# Shaping a nanobody against a Dyella DUF6968 protein

Our starting design was a 119-residue nanobody, and it had no convincing way of sitting on its target, a DUF6968 domain-containing protein from Dyella. Every structure and outcome here came from a prediction model, and none from the bench.

The target, possibly one domain of the protein: MIPMNPDQIDVVIARRTFQVKGGREAELIIGAPQPFTDGDYFRPFQVTGLGDARVYYAGGVDAYQALILALKKITIHLLTLPEVVNGEVQWLDGSEPNLGLLASP

The starting nanobody: EVQLVESGGGLVQPGGSLRLSCAASGRTSSISYMGWFRQAPGQEREFVALIDVSDGFTDYSDSAKGRFTISRDNAKNTVYLQMNSLKPEDTGVYFCAAHVLTYRLNYYWGQGTQVTVSS

In silico complex, binder last:
């Protein structure tokens, strides 16, 4: 039996793995955009291994805007996780600023 | 370095409003995000709101959505938190935060301003 699970993303289009203190790992998962009935789109994303692992969404008037807004929301979501605030999470052994996420100068 | 100075905290009744301010100074050109975290006694510091200083994109914790609004004065490196419909569970020390682009995630913190919501 494979019940529908609202805490999982069915169609994954991108992943990124982070190193977490203590030899743990976390994963950002970005899903395919899904249209709303009113013509808007939403793009699901999820972080496993940190936080609550829930699926979050960003909406937009088309799939492109939903992607851009999802990337912005993902950045804030990750930066505000306690392990990230405490400096316990790295990407590429810490060689990339902001975990390789979008940042504004 | 970056210095943050908060103001605007105080005592307010449930349902009331407060507006917090945070002015950034020093090497502010590297700041990517500014915003607010809060901490109640005996609890961990928790996210409230952040704003992207370049384009104004905002996000909020679940507890803040619909009640709090973060905004920024682009010319002065100052952010504001308008807090409406305050509840006793909003009580705590509110810290201004600035995130600076580096090889490691760096937050700079203000000294905090007390917000107390009680009858």
């Amino acid at each position: 039996m494979i019940p529908m699970n609202p805490d999982q993303i069915d169609v994954v289009i991108a992943r990124r793995t982070f190193q977490v203190k203590g030899g743990r790992e976390a994963e950002l998962i970005i899903g395919a955009p899904q249209p709303f009935t009113d013509g808007d789109y939403f793009r699901p994303f999820q972080v496993t291994g940190l936080g609550d692992a829930r699926v979050y969404y960003a909406g937009g008037v088309d799939a492109y805007q939903a992607l851009i807004l999802a990337l912005k929301k993902i950045t804030i979501h990750l930066l505000t996780l306690p392990e990230v605030v405490n400096g316990e999470v790295q990407w590429l052994d810490g060689s990339e600023p902001n975990l390789g996420l979008l940042a504004s100068p | 370095e970056v210095q943050l100075v908060e103001s605007g905290g105080g005592l307010v009744q449930p349902g009331g409003s407060l507006r917090l301010s945070c002015a950034a100074s020093g090497r502010t050109s590297s700041i990517s995000y500014m915003g607010w975290f809060r901490q109640a006694p005996g609890q961990e510091r928790e996210f409230v709101a952040l704003i992207d200083v370049s384009d104004g994109f905002t996000d909020y914790s679940d507890s803040a959505k619909g009640r709090f609004t973060i905004s920024r004065d682009n010319a002065k490196n100052t952010v504001y938190l308008q807090m409406n419909s305050l509840k006793p569970e909003d009580t705590g020390v509110y810290f201004c935060a600035a995130h600076v682009l580096t090889y490691r995630l760096n937050y700079y913190w203000g000294q905090g301003t007390q917000v107390t919501v009680s009858s």

Numbering runs straight along each chain, without an antibody scheme, and residues belong to the binder unless marked as the target's. Each step mutated the baseline, meaning the best design up to that point.

## Step 1: Y33R and D52L

We began with Y33R in CDR1 and D52L in CDR2, where neither old residue had a reliable partner. Introducing them lowered predicted binding. The variant found no dependable placement either, leaving no contacts to explain why.

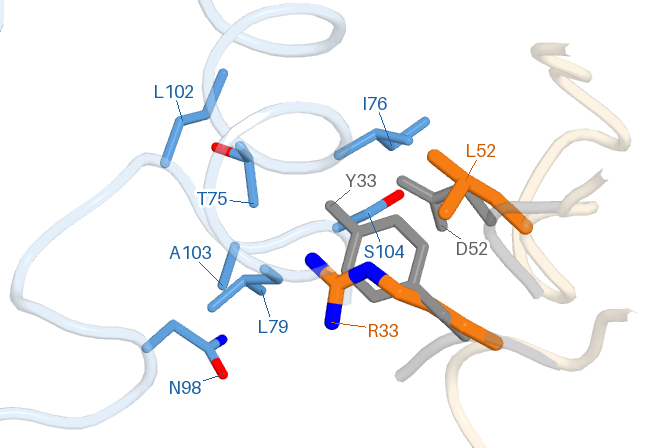
Y33R and D52L with target T75, I76, L79 and S104, showing old side chains in gray, new ones in orange and target residues in blue. Throughout, dashed lines are the polar contacts of just the one model drawn; some don't hold up in repeat predictions, and the text doesn't count them.

## Step 2: Y33K and L101M

Next came Y33K with L101M in CDR3, again at positions without known contacts. Given these mutations, predicted binding dropped. The docking stayed uncertain, and we kept the starting design.

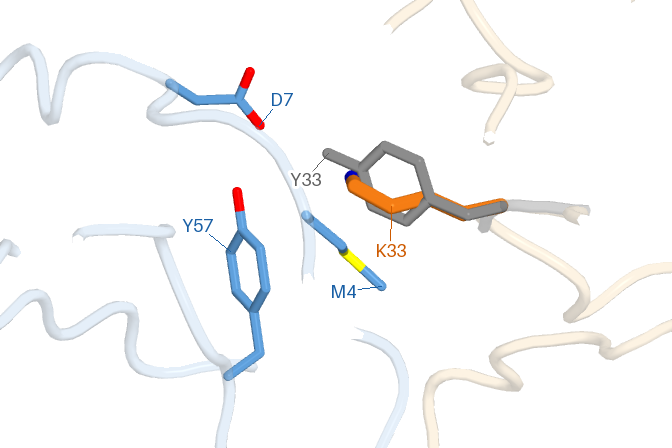
Y33K with target M4, D7 and Y57, the old binder laid onto the new pose.

## Step 3: S54T and Y107M

S54T added a methyl group in CDR2 and Y107M removed a ring from CDR3, both at sites with no established partner. This variant lost predicted affinity. It too failed to settle, so the cause remained unclear.

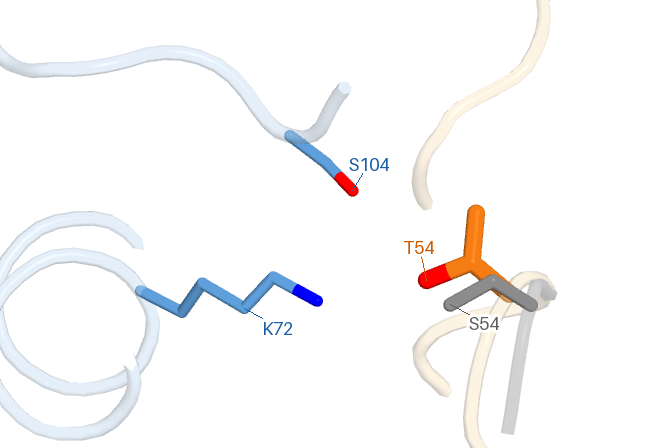
S54T with target K72 and S104, the old binder laid onto the new pose.

## Step 4: Y103G

Y103G stripped the side chain from a CDR3 tyrosine whose surroundings were still undefined. The binder bearing it outperformed the baseline in the predictions and took its place. We now had a credible pose, though G103 made no lasting target contact. Perhaps losing bulk, or gaining backbone freedom, let the loop fit.

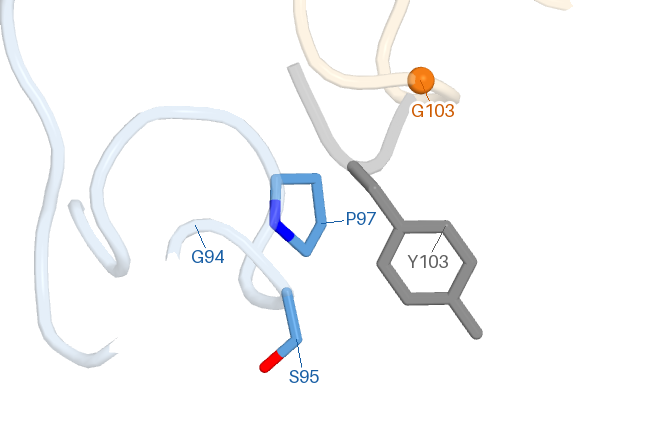
Y103G with target G94, S95 and P97.

## Step 5: F57Q

F57Q replaced a CDR2 ring that lay against target L69, K72, K73 and I76. With glutamine there, binding was predicted to weaken sharply, and the pose became unreliable. Lysine stems are greasy, so those four residues probably formed a nonpolar bed that suited phenylalanine better than an amide.

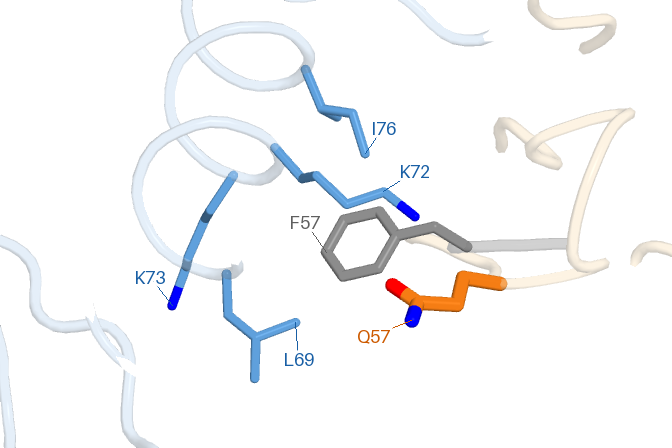
F57Q with target L69, K72, K73 and I76.

## Step 6: D52N and Y107I

Now consider D52N with Y107I. D52 hydrogen-bonded to target S104, while Y107 bonded to the backbone of target L79 and touched target V85. With both mutations introduced, predicted affinity rose greatly, and they were carried forward.

N52 had no consistent partner, and I107 kept only the contact with target V85. But H99 switched its hydrogen bond from target N98 to the backbone of target L79, and L101 gained packing on target L79 and a backbone bond to target N98. L50 lost target T80. The smaller I107 may have made room for H99, although we could not separate the two mutations.

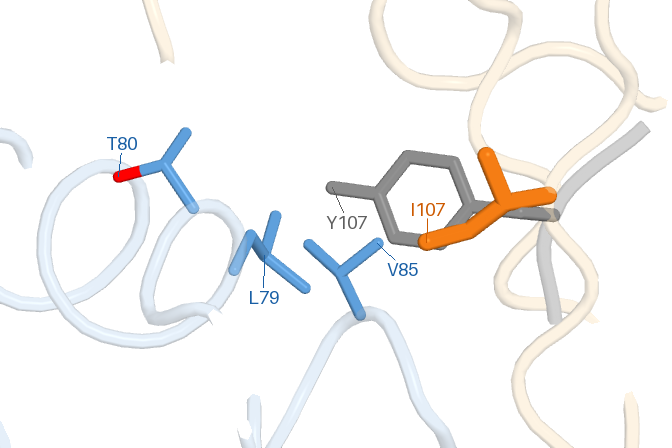
Y107I with target L79, T80 and V85.

## Step 7: S32Q and D55S

S32Q lengthened a CDR1 residue that grazed target S104, and D55S removed a CDR2 salt bridge to target K72. Introducing them lowered predicted binding steeply, and the model could no longer place the binder. The missing charge was a plausible cause, but glutamine's bulk could have contributed.

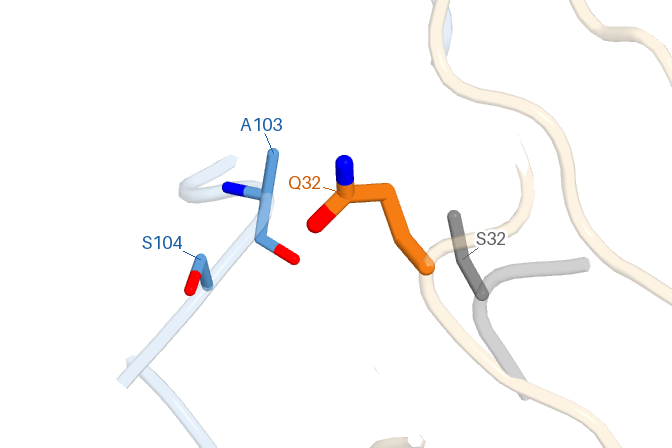
S32Q with target A103 and S104.

## Step 8: L101H and R104L

L101H and R104L both lay in CDR3. L101 rested on target L79 and A103, with a backbone bond to target N98, while R104 skimmed target P97. Given the pair, predicted binding dropped.

H101 only brushed the target's terminal loop, and L104 had no stable partner. Y33 and V100 gained hydrogen bonds, but L105 left target L79 and I107 left target V85. The lost nonpolar packing apparently outweighed those gains.

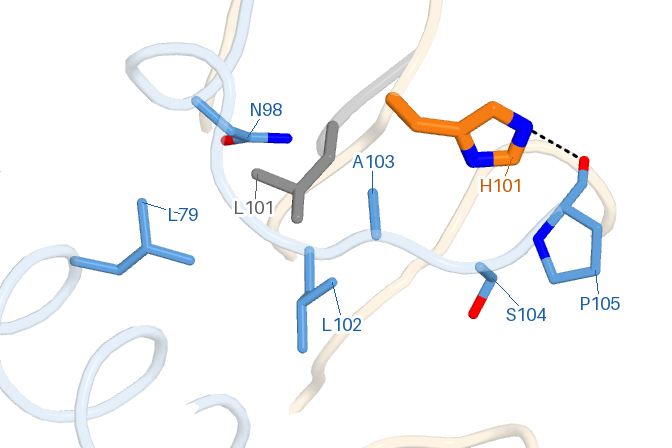
L101H with target L79, N98, A103 and S104.

## Step 9: Y33F

Y33F removed just the hydroxyl from a ring lying on target T75, I76 and L79. The variant lost much of its predicted affinity, along with any trustworthy pose. The hydroxyl therefore seemed important, though the baseline's contacts showed no hydrogen bond to explain that.

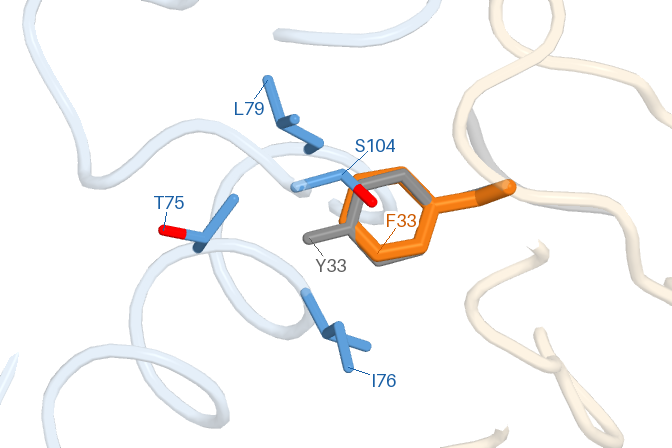
Y33F with target T75, I76, L79 and S104.

## Step 10: I107K

I107K put a charge where isoleucine met target V85. The binder bearing it underperformed the baseline in the predictions. K107 still touched that valine and added a hydrogen bond to the backbone of target V84, but H99 lost its bond to target L79. As with tyrosine earlier, a long side chain here may have interfered with H99.

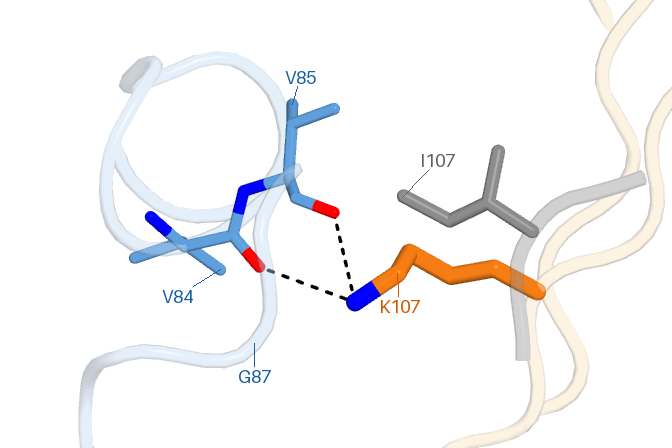
I107K with target V84, V85 and G87.

## Step 11: S32N and T58A

S32N and T58A altered two peripheral residues, which lightly touched target S104 and I76, respectively. With both in the binder, binding was predicted to improve, and this became our baseline.

N32 settled against target A103, A58 still grazed target I76, and L50 regained target T80. The fuller packing probably helped, but neither mutation was tested alone.

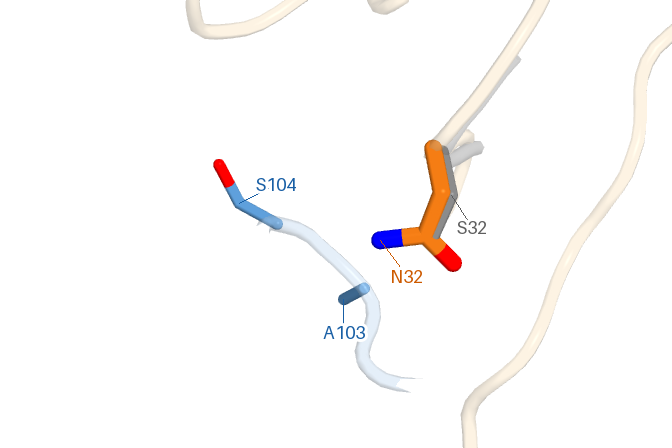
S32N with target A103 and S104.

## Step 12: Y33D and D59P

Y33D removed the ring covering target T75, I76 and L79. D59P replaced a CDR2 aspartate that touched target I76 and formed a salt bridge with target K73. With these introduced, predicted affinity fell heavily and the docking became uncertain. An acid on a nonpolar patch, a lost bridge and proline's rigidity were all possible causes.

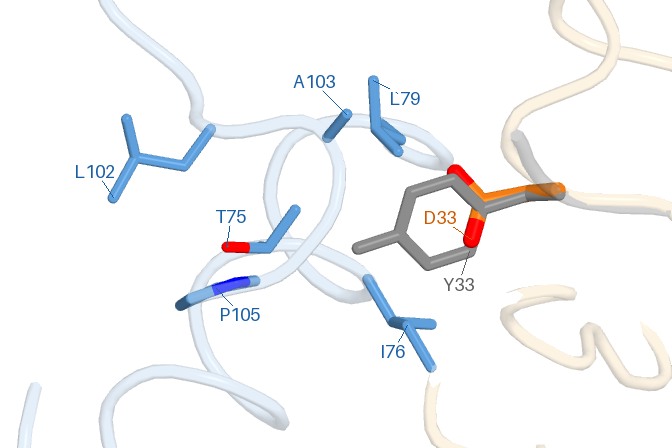
Y33D with target T75, I76 and L79, the variant laid onto the earlier design's pose.

## Step 13: N52G and D55W

N52G trimmed a residue that now brushed target A103 and S104, and D55W replaced the acid paired with target K72. Introducing them lowered predicted binding substantially.

G52 made no regular contact, whereas W55 spread over target K72, L102, S104 and P105. S54 gained contacts too, while L50 lost target T80. Extra surface seemingly could not replace the salt bridge, though glycine may also have loosened CDR2.

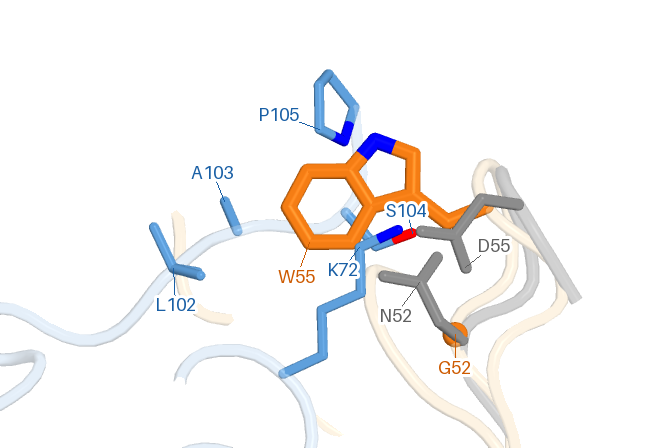
D55W and N52G with target K72, L102, A103, S104 and P105.

## Step 14: F57Y and D59L

F57Y added a hydroxyl to the ring nestled among target L69, K72, K73 and I76, while D59L removed the acid facing target K73. Given both, predicted binding dropped a long way, and no clear pose remained. Either a crowded hydroxyl or the missing charge could have been responsible.

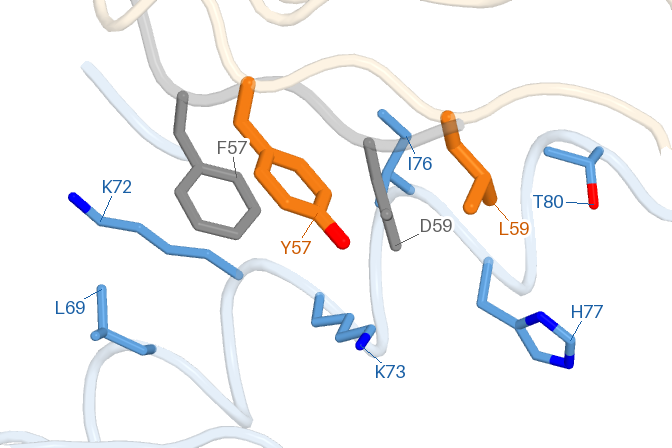
F57Y and D59L with target L69, K72, K73 and I76.

## Step 15: D59K and H99F

D59K reversed the charge facing target K73, and H99F replaced the histidine bonded to the backbone of target L79. This variant lost a great deal of predicted affinity.

K59 lay along target I76, H77 and T80, and F99 touched target L79 and V85, but both polar links were gone. Although R104 gained target P97, F37 and L50 lost target T80, and F57 lost target K72. Those links may have held the surrounding packing in register.

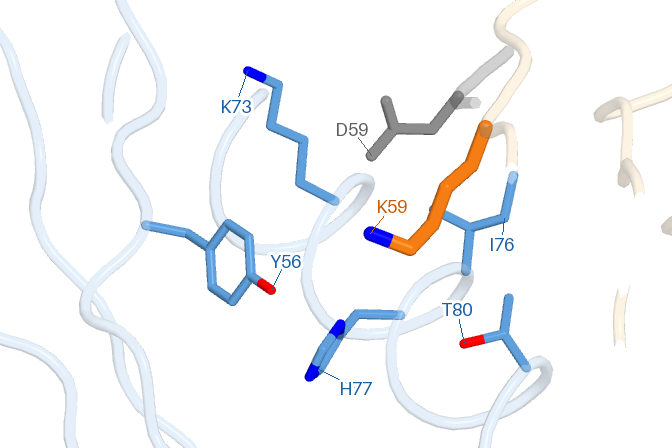
D59K with target K73, I76, H77 and T80.

## Step 16: F57L and I107T

F57L shrank the side chain spanning target L69, K72, K73 and I76, and I107T made the partner of target V85 smaller and more polar. The binder bearing them fell far short of the baseline in the predictions.

L57 reached only target K72 and I76, and T107 scarcely met target V85. CDR3 gained contacts with target P97, but D59 lost its salt bridge, and N32 and L50 lost packing. The smaller side chains probably left the interface underfilled.

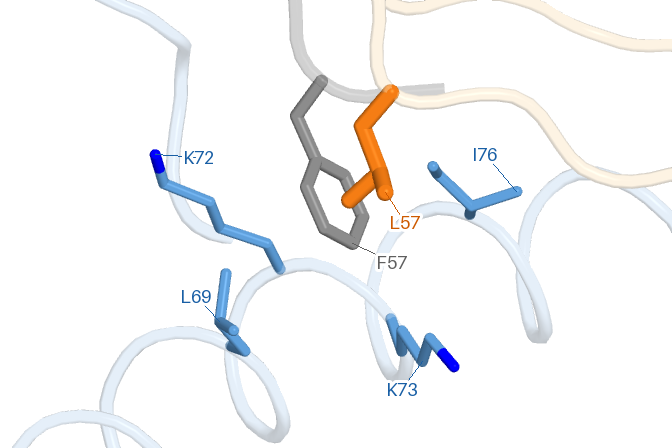
F57L with target L69, K72, K73 and I76.

## Step 17: F57L and D59G

Here F57L came with D59G, so both mutations replaced partners of target K73 and I76. With this pair in place, binding was predicted to weaken markedly.

L57 again covered just target K72 and I76, G59 only grazed target I76, and F37 lost target T80. K65 moved away from the like charge of target K73, but that relief was apparently small beside the lost packing and salt bridge.

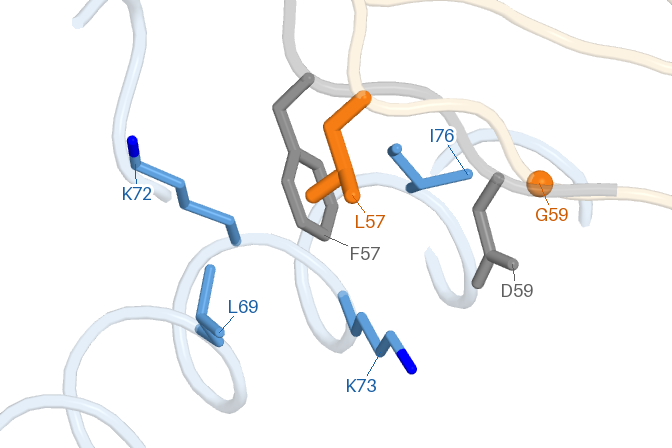
F57L and D59G with target L69, K72, K73 and I76.

## Step 18: H99E and I107T

H99E replaced the histidine bonded to target L79's backbone, and I107T the isoleucine against target V85. With them introduced, predicted affinity fell sharply.

Both new residues kept their packing partners, but the hydrogen bond vanished, L50 left target T80, and L105 left target L79. Glutamate normally cannot donate to a backbone carbonyl, which offered one explanation, although threonine may have shared the blame.

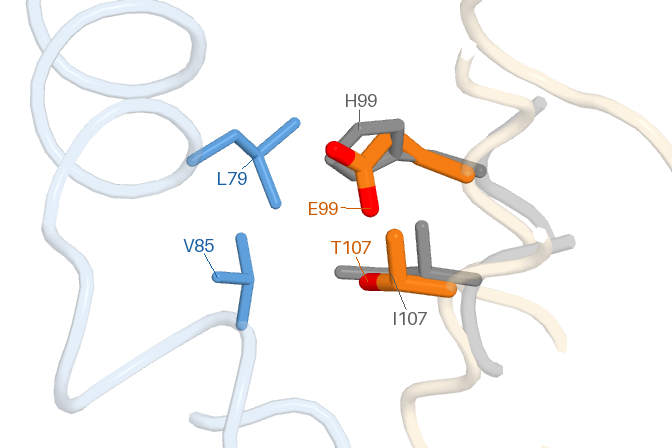
H99E and I107T with target L79 and V85.

## What this target wants

The best design came from step 11 and carried S32N, D52N, T58A, Y103G and Y107I. Its predicted binding far exceeded the start's, with moderate confidence in the interface.

Its sequence: EVQLVESGGGLVQPGGSLRLSCAASGRTSSINYMGWFRQAPGQEREFVALINVSDGFADYSDSAKGRFTISRDNAKNTVYLQMNSLKPEDTGVYFCAAHVLTGRLNIYWGQGTQVTVSS

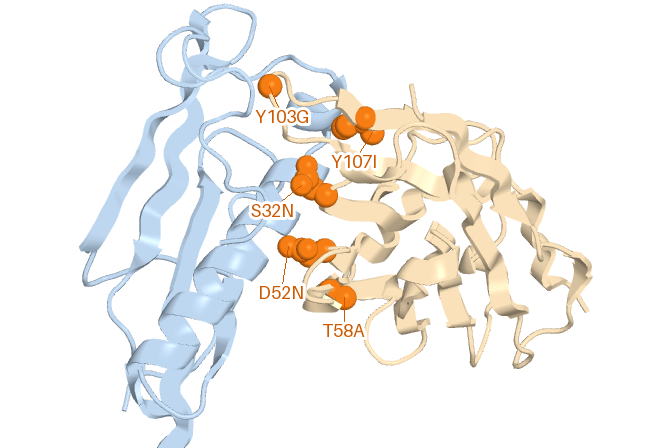
The whole final complex, with the target pale blue, the binder pale orange and side chains that differ from the start as orange spheres.

The predictions favored nonpolar cover along the target's helical surface from L69 to V85. That meant phenylalanine at binder position 57, tyrosine with its hydroxyl at 33, leucines at 50, 101 and 105 around target L79, and isoleucine at 107 against target V85. Framework residues F37, F47 and W109 completed the cover over target T80 and V85.

They also favored a few polar anchors: aspartates at 55 and 59 facing target K72 and K73, and histidine at 99 bonding to target L79's backbone. Framework D62 paired with target R54. Glycine at 103 was the only gain isolated to one mutation, while the asparagines at 32 and 52, A58 and I107 arrived in pairs.

The predictions argued against replacing either ring at 33 or 57, removing the acids or H99, and making 101 or 107 polar, though much of that evidence came from double mutants. New contacts elsewhere generally did not make up for disturbing this core.